Engineer: The target is an HMA domain-containing protein, and the binder is a 94-residue minibinder.

Target sequence: MSTSTFTVSGMTCGHCVSSVREEVEGIPGVTSVEVDLPTGKLTVTADTPVDSEAVSKAVAEAGYSVTAS

Starting binder sequence: SNMRRLIMKIRRQIRRNIREARSMSEEERRREARLLVAHVLNRVAEAIKRYPDEADALREMYDRLKRFAEEGADMDVEDFLKELMDILREFANR

Co-folded model of the target and the binder:
Amino acid sequence: MSTSTFTVSGMTCGHCVSSVREEVEGIPGVTSVEVDLPTGKLTVTADTPVDSEAVSKAVAEAGYSVTAS
Amino acid sequence: SNMRRLIMKIRRQIRRNIREARSMSEEERRREARLLVAHVLNRVAEAIKRYPDEADALREMYDRLKRFAEEGADMDVEDFLKELMDILREFANR
């Protein structure tokens, strides 16, 4: 079990959160996804460490971006 | 096609909003629809960047949706959302 965190920019409402969760949940091996709208924090739990590029692509499919710190 | 897949996801999201809106006040329905439309336009804008082979069609869809969102500001919310779904279906059938 592996937990990774990402920051997502541009989310402003529940529709945004729903889309991000849905797309990230579609990544193979992902078992849970937590999204905190006020902070933009995305927490991904998976069987093995998730590929950060896969998360970035899923977030982009939802309409948003993973930001570098 | 990537555009067709995106349209199916967006239409599902709109259908869910229509269903949930029936328990909302009129003010809540308008606010949620405005937020949903902004989100939808954002998804399409990102798809234009991600799928260059489909960008012309996606841009045409973006422009059509944006124009409708602007023109339909005074429509009944459920009717507005149903028309958005019809516009999306037109592009899915191309």
């Amino acid at each position: 079990m592996s937990t990774s965190t990402f920051t997502v920019s541009g989310m402003t409402c529940g529709h945004c959160v729903s889309s991000v969760r849905e797309e990230v949940e579609g990544i193979p091996g992902v078992t849970s996804v937590e999204v905190d709208l006020p902070t933009g924090k995305l927490t991904v739990t998976a069987d093995t460490p998730v590929d950060s590029e896969a998360v970035s692509k899923a977030v982009a499919e939802a309409g948003y971006s993973v930001t570098a710190s | 096609s990537n555009m067709r897949r995106l349209i199916m996801k967006i239409r599902r999201q709109i259908r869910r909003n229509i269903r949930e809106a029936r328990s909302m006040s009129e003010e809540e329905r308008r606010r949620e629809a405005r937020l949903l439309v902004a989100h939808v336009l954002n998804r399409v804008a990102e798809a234009i960047k991600r799928y260059p082979d489909e960008a012309d069609a996606l841009r045409e869809m973006y422009d059509r949706l944006k124009r409708f969102a602007e023109e339909g500001a005074d429509m009944d919310v459920e009717d507005f959302l149903k028309e958005l779904m019809d516009i999306l279906r037109e592009f899915a059938n191309r």

Analyst: Everything discussed here is computed, not measured: the structures are models, and the binding effects are predictions made by scoring those modelled interfaces.

Engineer: The first design changes two binder residues, Gln13 to Met on helix 1 and Leu36 to Met on helix 2. What do the old residues touch?

Analyst: In the parent, Gln13 hydrogen-bonds through its side chain to the backbone of the target's His15 and also to the target's Ser19. Leu36 rests against the same His15. With both mutations in place, predicted affinity is lower, so the starting design remains the parent. Met36 still lies against His15, but Met13 has only marginal contact with His15 and Ser19. A likely reason is that Met's side chain cannot replace Gln's hydrogen bonds, though the two mutations were not tested separately.

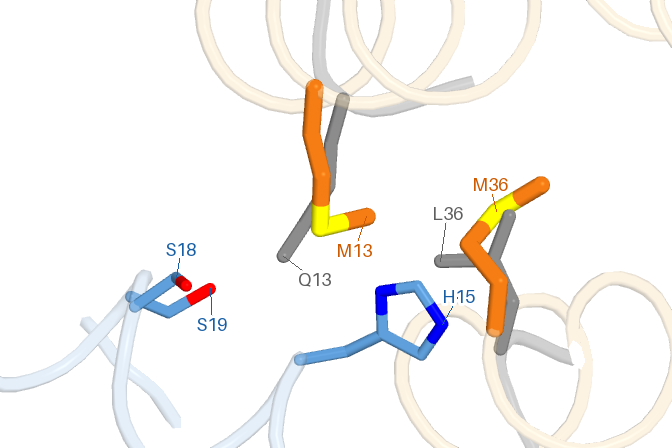
Old side chains in gray, new ones in orange and target residues in blue: Gln13 to Met and Leu36 to Met, with the target's His15, Ser18 and Ser19. Here and below, any dashes link polar atoms that lie close in one sampled model; a bond that most other predictions lack is treated as absent in the text.

Engineer: Next is Lys82 to Asp, on helix 4. That swaps a positive charge for a negative one. Does Lys82 meet the target?

Analyst: Not in any lasting way. The calculation sees practically no difference between this design and the parent, which is kept. Asp82 has no steady target contact either, so the reversed charge probably sits too far from the interface to matter.

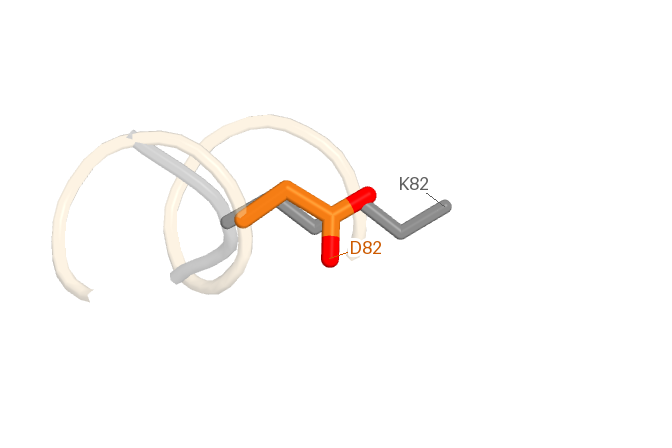
Lys82 to Asp, with no target residue close enough to be drawn.

Engineer: Now Glu32 to Lys, at helix 2. What is Glu32 doing?

Analyst: It makes two kinds of hydrogen bond to the target's His15, one from its own backbone and one from its side chain. The mutation to Lys is disfavored by the calculation, and the parent stands. Lys32 keeps the backbone hydrogen bond but loses the one from the side chain. The lost side-chain bond is the plausible cause, since a positively charged Lys is a poor stand-in for Glu beside this His.

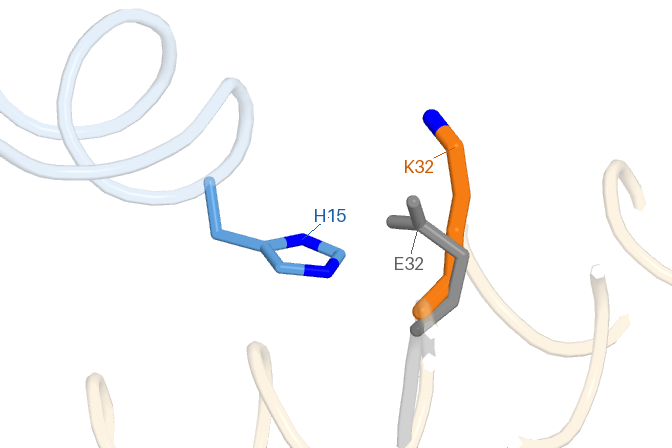
Glu32 to Lys, with the target's His15.

Engineer: The following design pairs Glu32 to Ser with Arg43 to Tyr, both on helix 2. What does Arg43 contribute?

Analyst: A great deal of contact. Arg43 forms a salt bridge with the target's Glu23, hydrogen-bonds to Ser19 and to the backbone of Glu61, and lies along Ala62. Glu32 has the His15 hydrogen bonds already described. The predicted effect of the pair is strongly negative, and neither mutation is kept. The model no longer places the binder with confidence, so there are no new contacts to read. Tyr carries no positive charge to pair with Glu23, which may be part of the loss, but this design cannot divide the blame between the two positions.

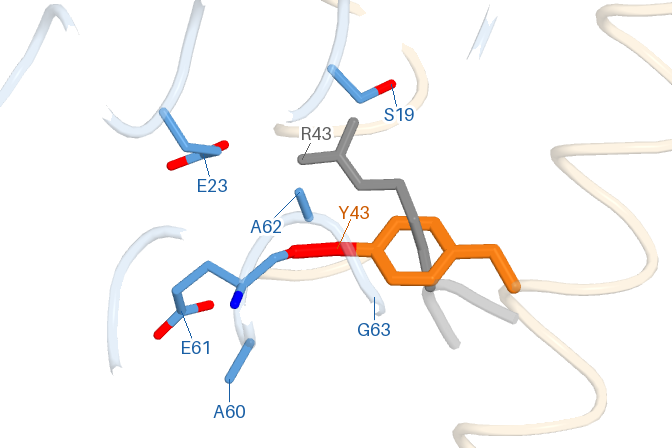
Arg43 to Tyr, with the target's Ser19, Glu23, Ala60, Glu61, Ala62 and Gly63.

Engineer: Then Glu46 to Met, further along helix 2. Its neighborhood?

Analyst: Glu46 lies against the target's Gly63, with no hydrogen bond or salt bridge of its own. The Met version comes out ahead in the prediction and becomes the new parent. Met46 covers Ala60 as well as Gly63. Nearby, Asn42 gives up its hydrogen bond to the backbone of Gly63 and rests on Tyr64 instead. The gain probably reflects an uncharged, greasy side chain suiting this small, nonpolar patch better than a charged one.

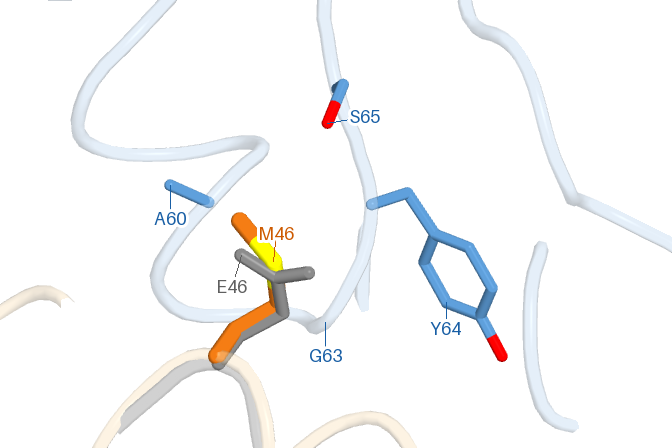
Glu46 to Met, with the target's Ala60, Gly63, Tyr64 and Ser65.

Engineer: With Met46 carried forward, Arg43 comes up again, this time as Arg43 to Asn. Are its contacts unchanged?

Analyst: Yes, Arg43 still has the salt bridge to the target's Glu23, the hydrogen bonds to Ser19 and the Glu61 backbone, and the contact with Ala62. Predicted affinity is far lower with Asn, and the parent keeps its Arg. Again the model finds no placement it trusts. Asn is polar but shorter and uncharged, so it cannot form the salt bridge to Glu23; that is the simplest inference.

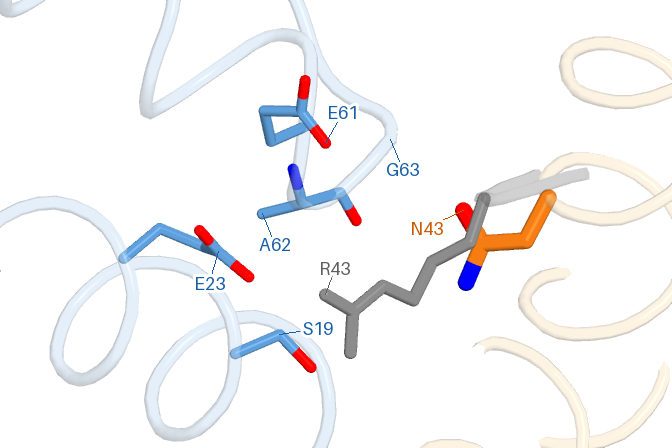
Arg43 to Asn, with the target's Ser19, Glu23, Glu61, Ala62 and Gly63.

Engineer: Asn42 shifted when Met46 came in. What about Asn42 to His?

Analyst: In the current parent, Asn42 only rests against the target's Tyr64. His at this position is favored by the calculation, and the design becomes the parent. His42 hydrogen-bonds to the backbone of Gly63 and lies against both Gly63 and Tyr64. Two contacts elsewhere disappear: Met46 with Ala60, and Arg50 with Lys57. The likely benefit is that His combines an aromatic ring, able to cover Tyr64, with the polarity to hydrogen-bond.

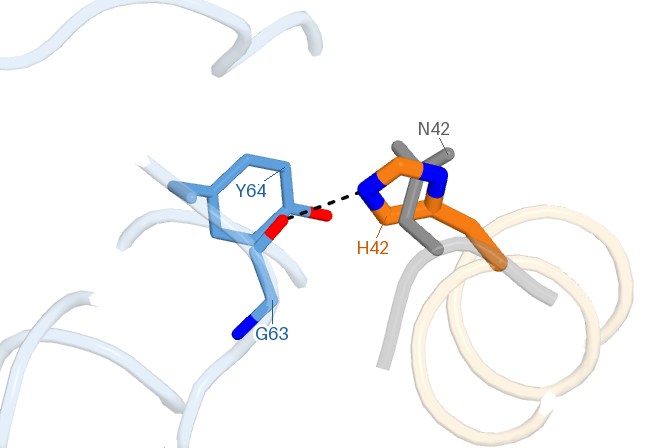
Asn42 to His, with the target's Gly63 and Tyr64.

Engineer: The next design combines Leu36 to Met with Arg50 to Gln, both on helix 2. What is at stake?

Analyst: Leu36 lies against the target's His15. Arg50 forms a salt bridge with the target's Glu61 and rests on Ala60. Together the two mutations put the design far behind in the prediction, and the parent, with His42 and Met46, is retained. Met36 keeps its contact with His15, while Gln50 has only a hydrogen bond to the backbone of Ala60. Two other binder residues pick up contacts: Arg5 forms a salt bridge with Glu61, and Arg43 hydrogen-bonds to the backbone of Ala62. These do not make up the deficit. Losing the charge at position 50 is a reasonable suspect, but the pair was not separated.

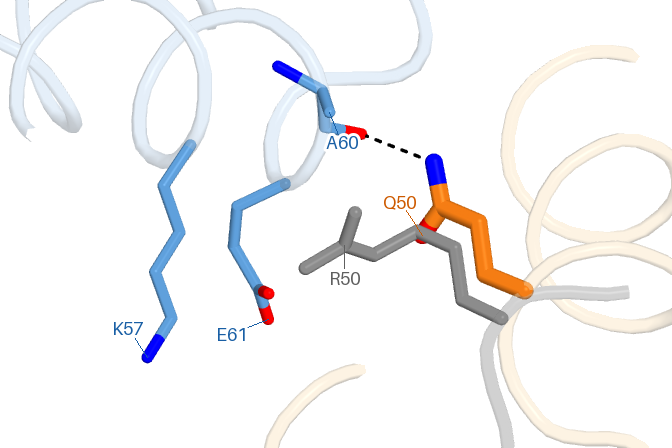
Arg50 to Gln, with the target's Lys57, Ala60 and Glu61.

Engineer: And His39 to Asp, in the middle of helix 2?

Analyst: His39 touches several target residues at once. It hydrogen-bonds to Ser19, Tyr64 and the backbone of His15, and it lies against His15 and Tyr64. Asp is heavily disfavored by the calculation, so His39 stays. No reliable arrangement of the complex emerges, and the new contacts are therefore unknown. Asp is smaller, negatively charged and has no aromatic ring, so it probably cannot cover His15 and Tyr64 as His does.

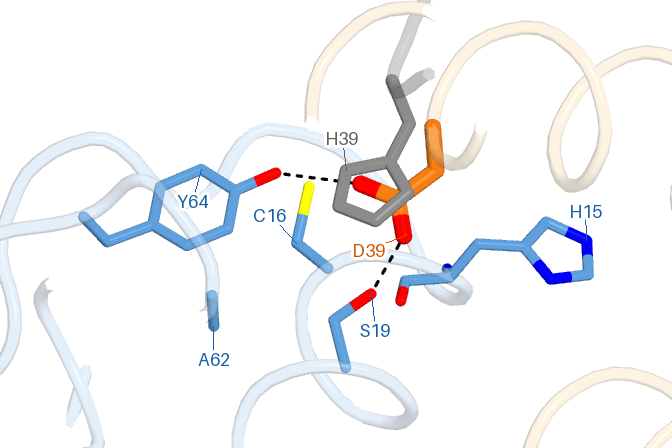
His39 to Asp, with the target's His15, Cys16, Ser19, Ala62 and Tyr64.

Engineer: Leu35 to Lys puts a charge on helix 2. What does Leu35 touch?

Analyst: It lies against the target's Cys13. The predicted effect is close to nil, and the parent is unchanged. Lys35 also lies against Cys13. The carbon chain of Lys may be enough to replace Leu's contact here.

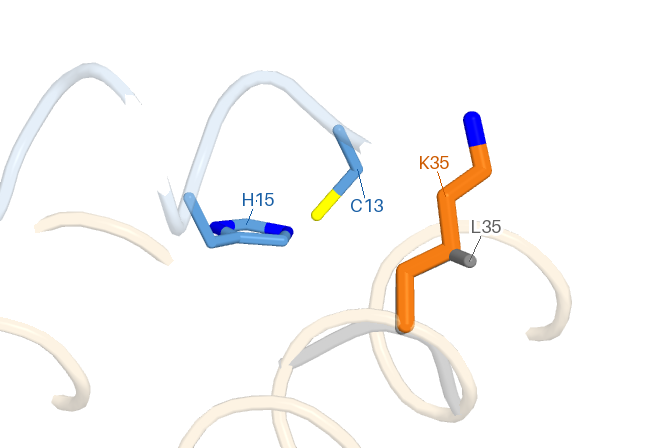
Leu35 to Lys, with the target's Cys13 and His15.

Engineer: Then the same mutation with a second beside it: Leu35 to Lys plus Leu36 to Lys. Does Leu36 still face His15?

Analyst: It does, and Leu35 still faces Cys13. This double mutant falls behind the parent in the prediction and is set aside. Both lysines stay against the residues their predecessors touched. Gln13, over on helix 1, exchanges its hydrogen bond to the His15 backbone for one to the target's Glu22. Since Lys35 alone changes almost nothing, the drop points to Lys36, at least when Lys35 is also present. A charged end may be a poorer match for His15 than a fully nonpolar side chain.

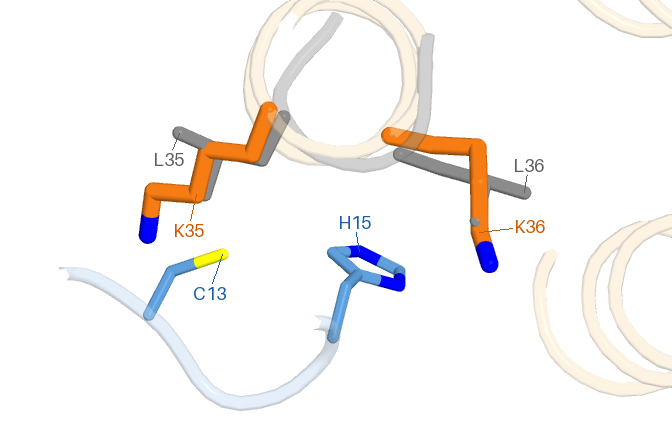
Leu35 to Lys and Leu36 to Lys, with the target's Cys13 and His15.

Engineer: What about Leu36 to Thr on its own?

Analyst: The residue being replaced is the same Leu against the target's His15. Predicted affinity drops sharply, and Leu36 is kept. The model has no dependable pose to offer, so Thr36 cannot be assigned any contacts. Thr is smaller and more polar than Leu, which probably leaves His15 poorly covered.

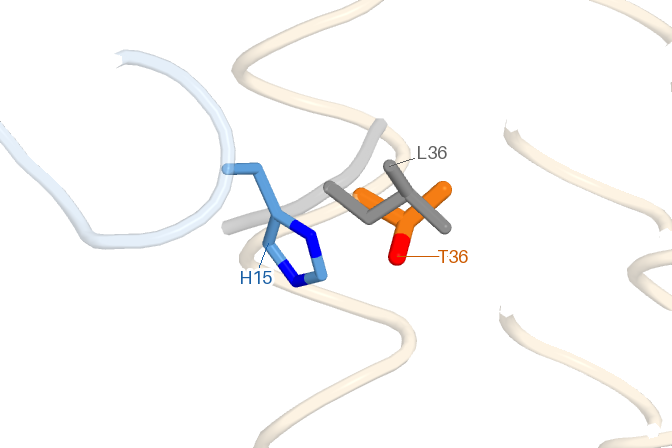
Leu36 to Thr, with the target's His15.

Engineer: The next design has Asn17 to Phe on helix 1 and Leu58 to Met on helix 3. Where do those sit?

Analyst: Asn17 is at the edge of the interface, just grazing the target's His15. Leu58 has no steady contact with the target. The predicted effect of the pair is positive, and both mutations are carried into the new parent. Phe17 now lies against His15, while Met58 still meets nothing on the target. His39 loses its hydrogen bond to the His15 backbone. A large aromatic ring against His15 is the likelier source of the gain, but Met58 was never tested apart from it.

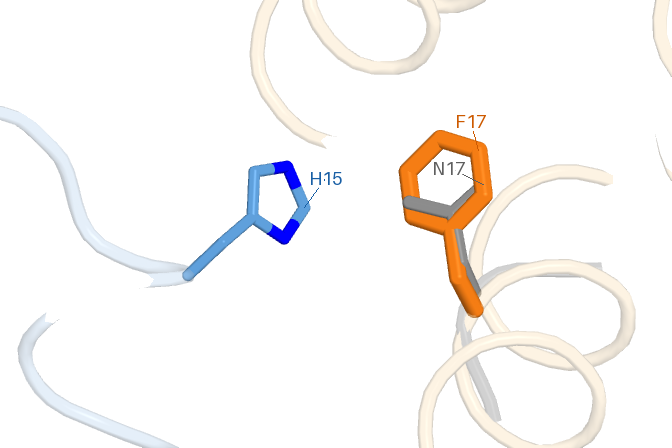
Asn17 to Phe, with the target's His15.

Engineer: Ala47 to Ser is a small change on helix 2, next to Met46. Does Ala47 reach the target?

Analyst: No steady contact is seen. The design scores level with the parent in the calculation, which therefore stays. Ser47 makes no steady contact either, so a slight rise in polarity here seems to go unnoticed by the interface.

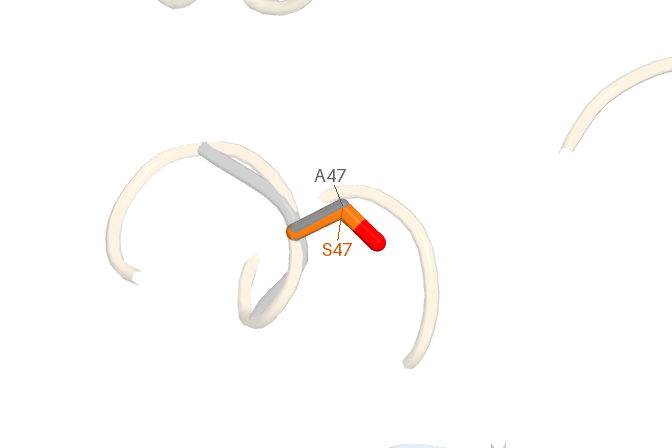
Ala47 to Ser, with no target residue close enough to be drawn.

Engineer: Arg43 returns once more, now as Arg43 to Leu. What would Leu be replacing?

Analyst: The same set as before: the salt bridge to the target's Glu23, the hydrogen bonds to Ser19 and the Glu61 backbone, and the contact with Ala62. Leu is far behind the parent in the prediction, and Arg43 remains. The complex is once more not modelled with confidence. Leu offers bulk but neither charge nor hydrogen bonds, which fits the losses seen with the other replacements here.

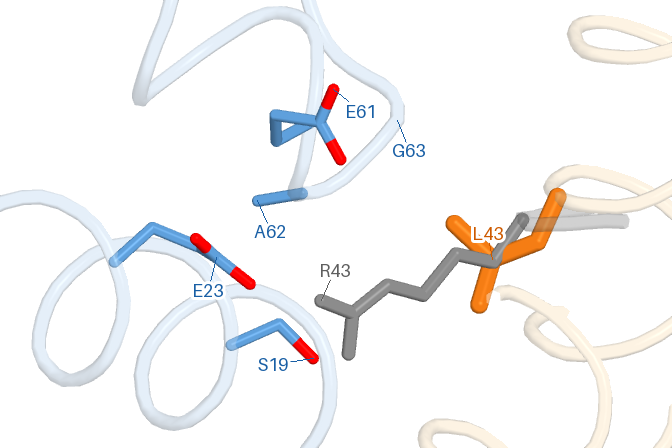
Arg43 to Leu, with the target's Ser19, Glu23, Glu61, Ala62 and Gly63.

Engineer: Met85 to Leu, on helix 4?

Analyst: Met85 has no steady target contact. Predicted affinity is essentially unchanged, so the parent is left as it is. Leu85 does not meet the target either, and one nonpolar side chain has simply replaced another.

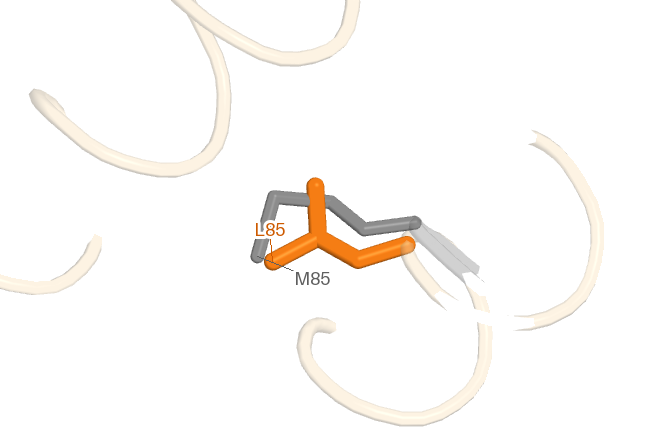
Met85 to Leu, with no target residue close enough to be drawn.

Engineer: Another pair: Ser23 to Gly on helix 1 and Asp79 to Pro on helix 4. Gly and Pro can both disturb helices. Do the old residues touch the target?

Analyst: Neither does so steadily. The prediction separates this design from the parent by next to nothing, and neither mutation is adopted. Gly23 and Pro79 also lack steady contacts. That explains the flat result at the interface, but it does not show that the fold would be equally stable.

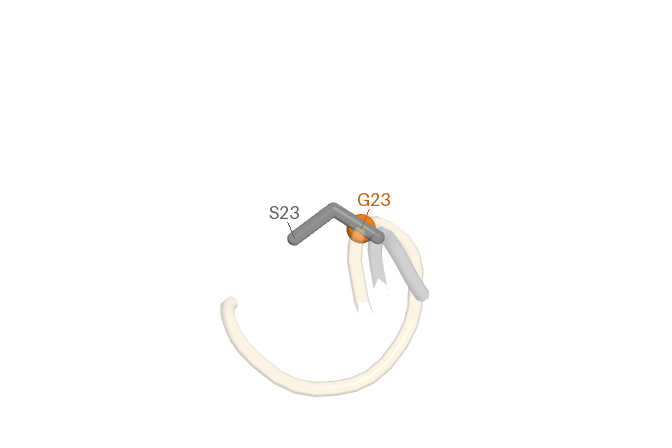
Ser23 to Gly, with no target residue close enough to be drawn.

Engineer: And Gly72 to His, on helix 3?

Analyst: Gly72 makes no steady contact with the target. The calculation rates the two designs about equal, and the parent holds. His72, though much larger, finds no steady partner on the target.

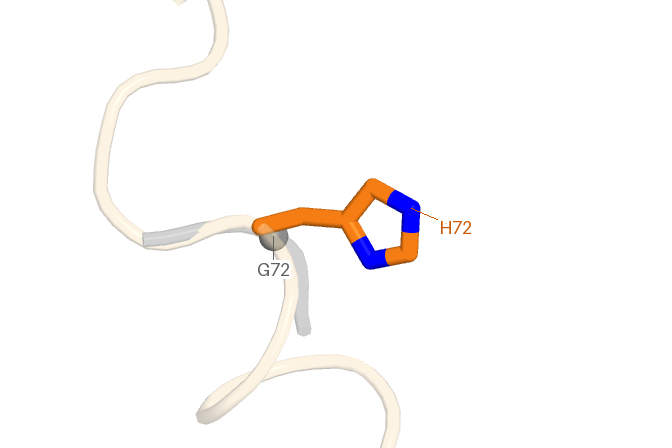
Gly72 to His, with no target residue close enough to be drawn.

Engineer: Which design finishes as the best?

Analyst: The one carrying Glu46 to Met, Asn42 to His, Asn17 to Phe and Leu58 to Met. Its predicted affinity is far higher than that of the starting design, and its interface is modelled with confidence. Whether it binds in reality is unknown.

Final binder sequence: SNMRRLIMKIRRQIRRFIREARSMSEEERRREARLLVAHVLHRVAMAIKRYPDEADAMREMYDRLKRFAEEGADMDVEDFLKELMDILREFANR

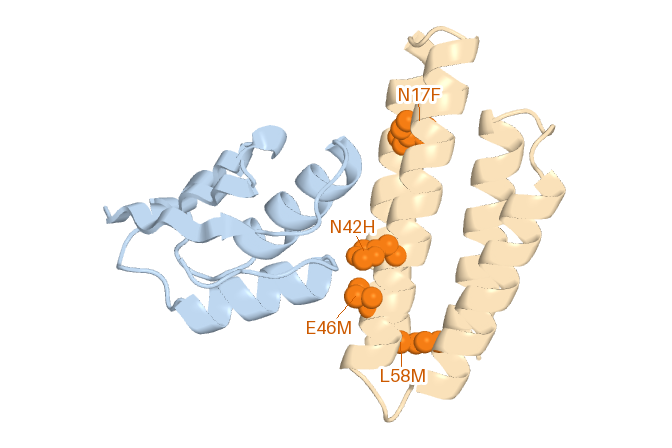
The whole final complex, with the target in pale blue, the binder in pale orange and the side chains that differ from the start as orange spheres.

Engineer: So what does this target want from a binder?

Analyst: The predictions favor a helix 2 that does most of the work, supported by helix 1. Position 43 wants Arg: Asn and Leu each fail badly alone, and Tyr fails alongside Ser32. The target's Glu23 and Glu61 are close by, so a long, positive side chain that also hydrogen-bonds suits the site. Arg50 likewise pairs with Glu61 and is best kept, although its only replacement, Gln, was tested together with Met36.

Around the target's His15, the predictions favor nonpolar or aromatic cover. Leu36 should stay, since Thr is much worse and Lys appears harmful; Met was tried only in losing pairs. Phe17 probably helps, with the doubt left by Met58. His39 links His15, Ser19 and Tyr64, and Asp is a poor substitute. Glu32 is preferred to Lys, and Gln13's hydrogen bonds look worth keeping. Position 35 is more forgiving, as Leu and Lys do about equally well against Cys13.

Near Gly63 and Tyr64, the favored choices are Met46, which is nonpolar, and His42, which is aromatic yet able to hydrogen-bond.

What to avoid is removing positive charge opposite the target's glutamates, or putting small or charged side chains where His15 needs cover. Changes at positions 23, 47, 72, 79, 82 and 85, away from the target, barely move the prediction, so they offer little route to stronger predicted binding.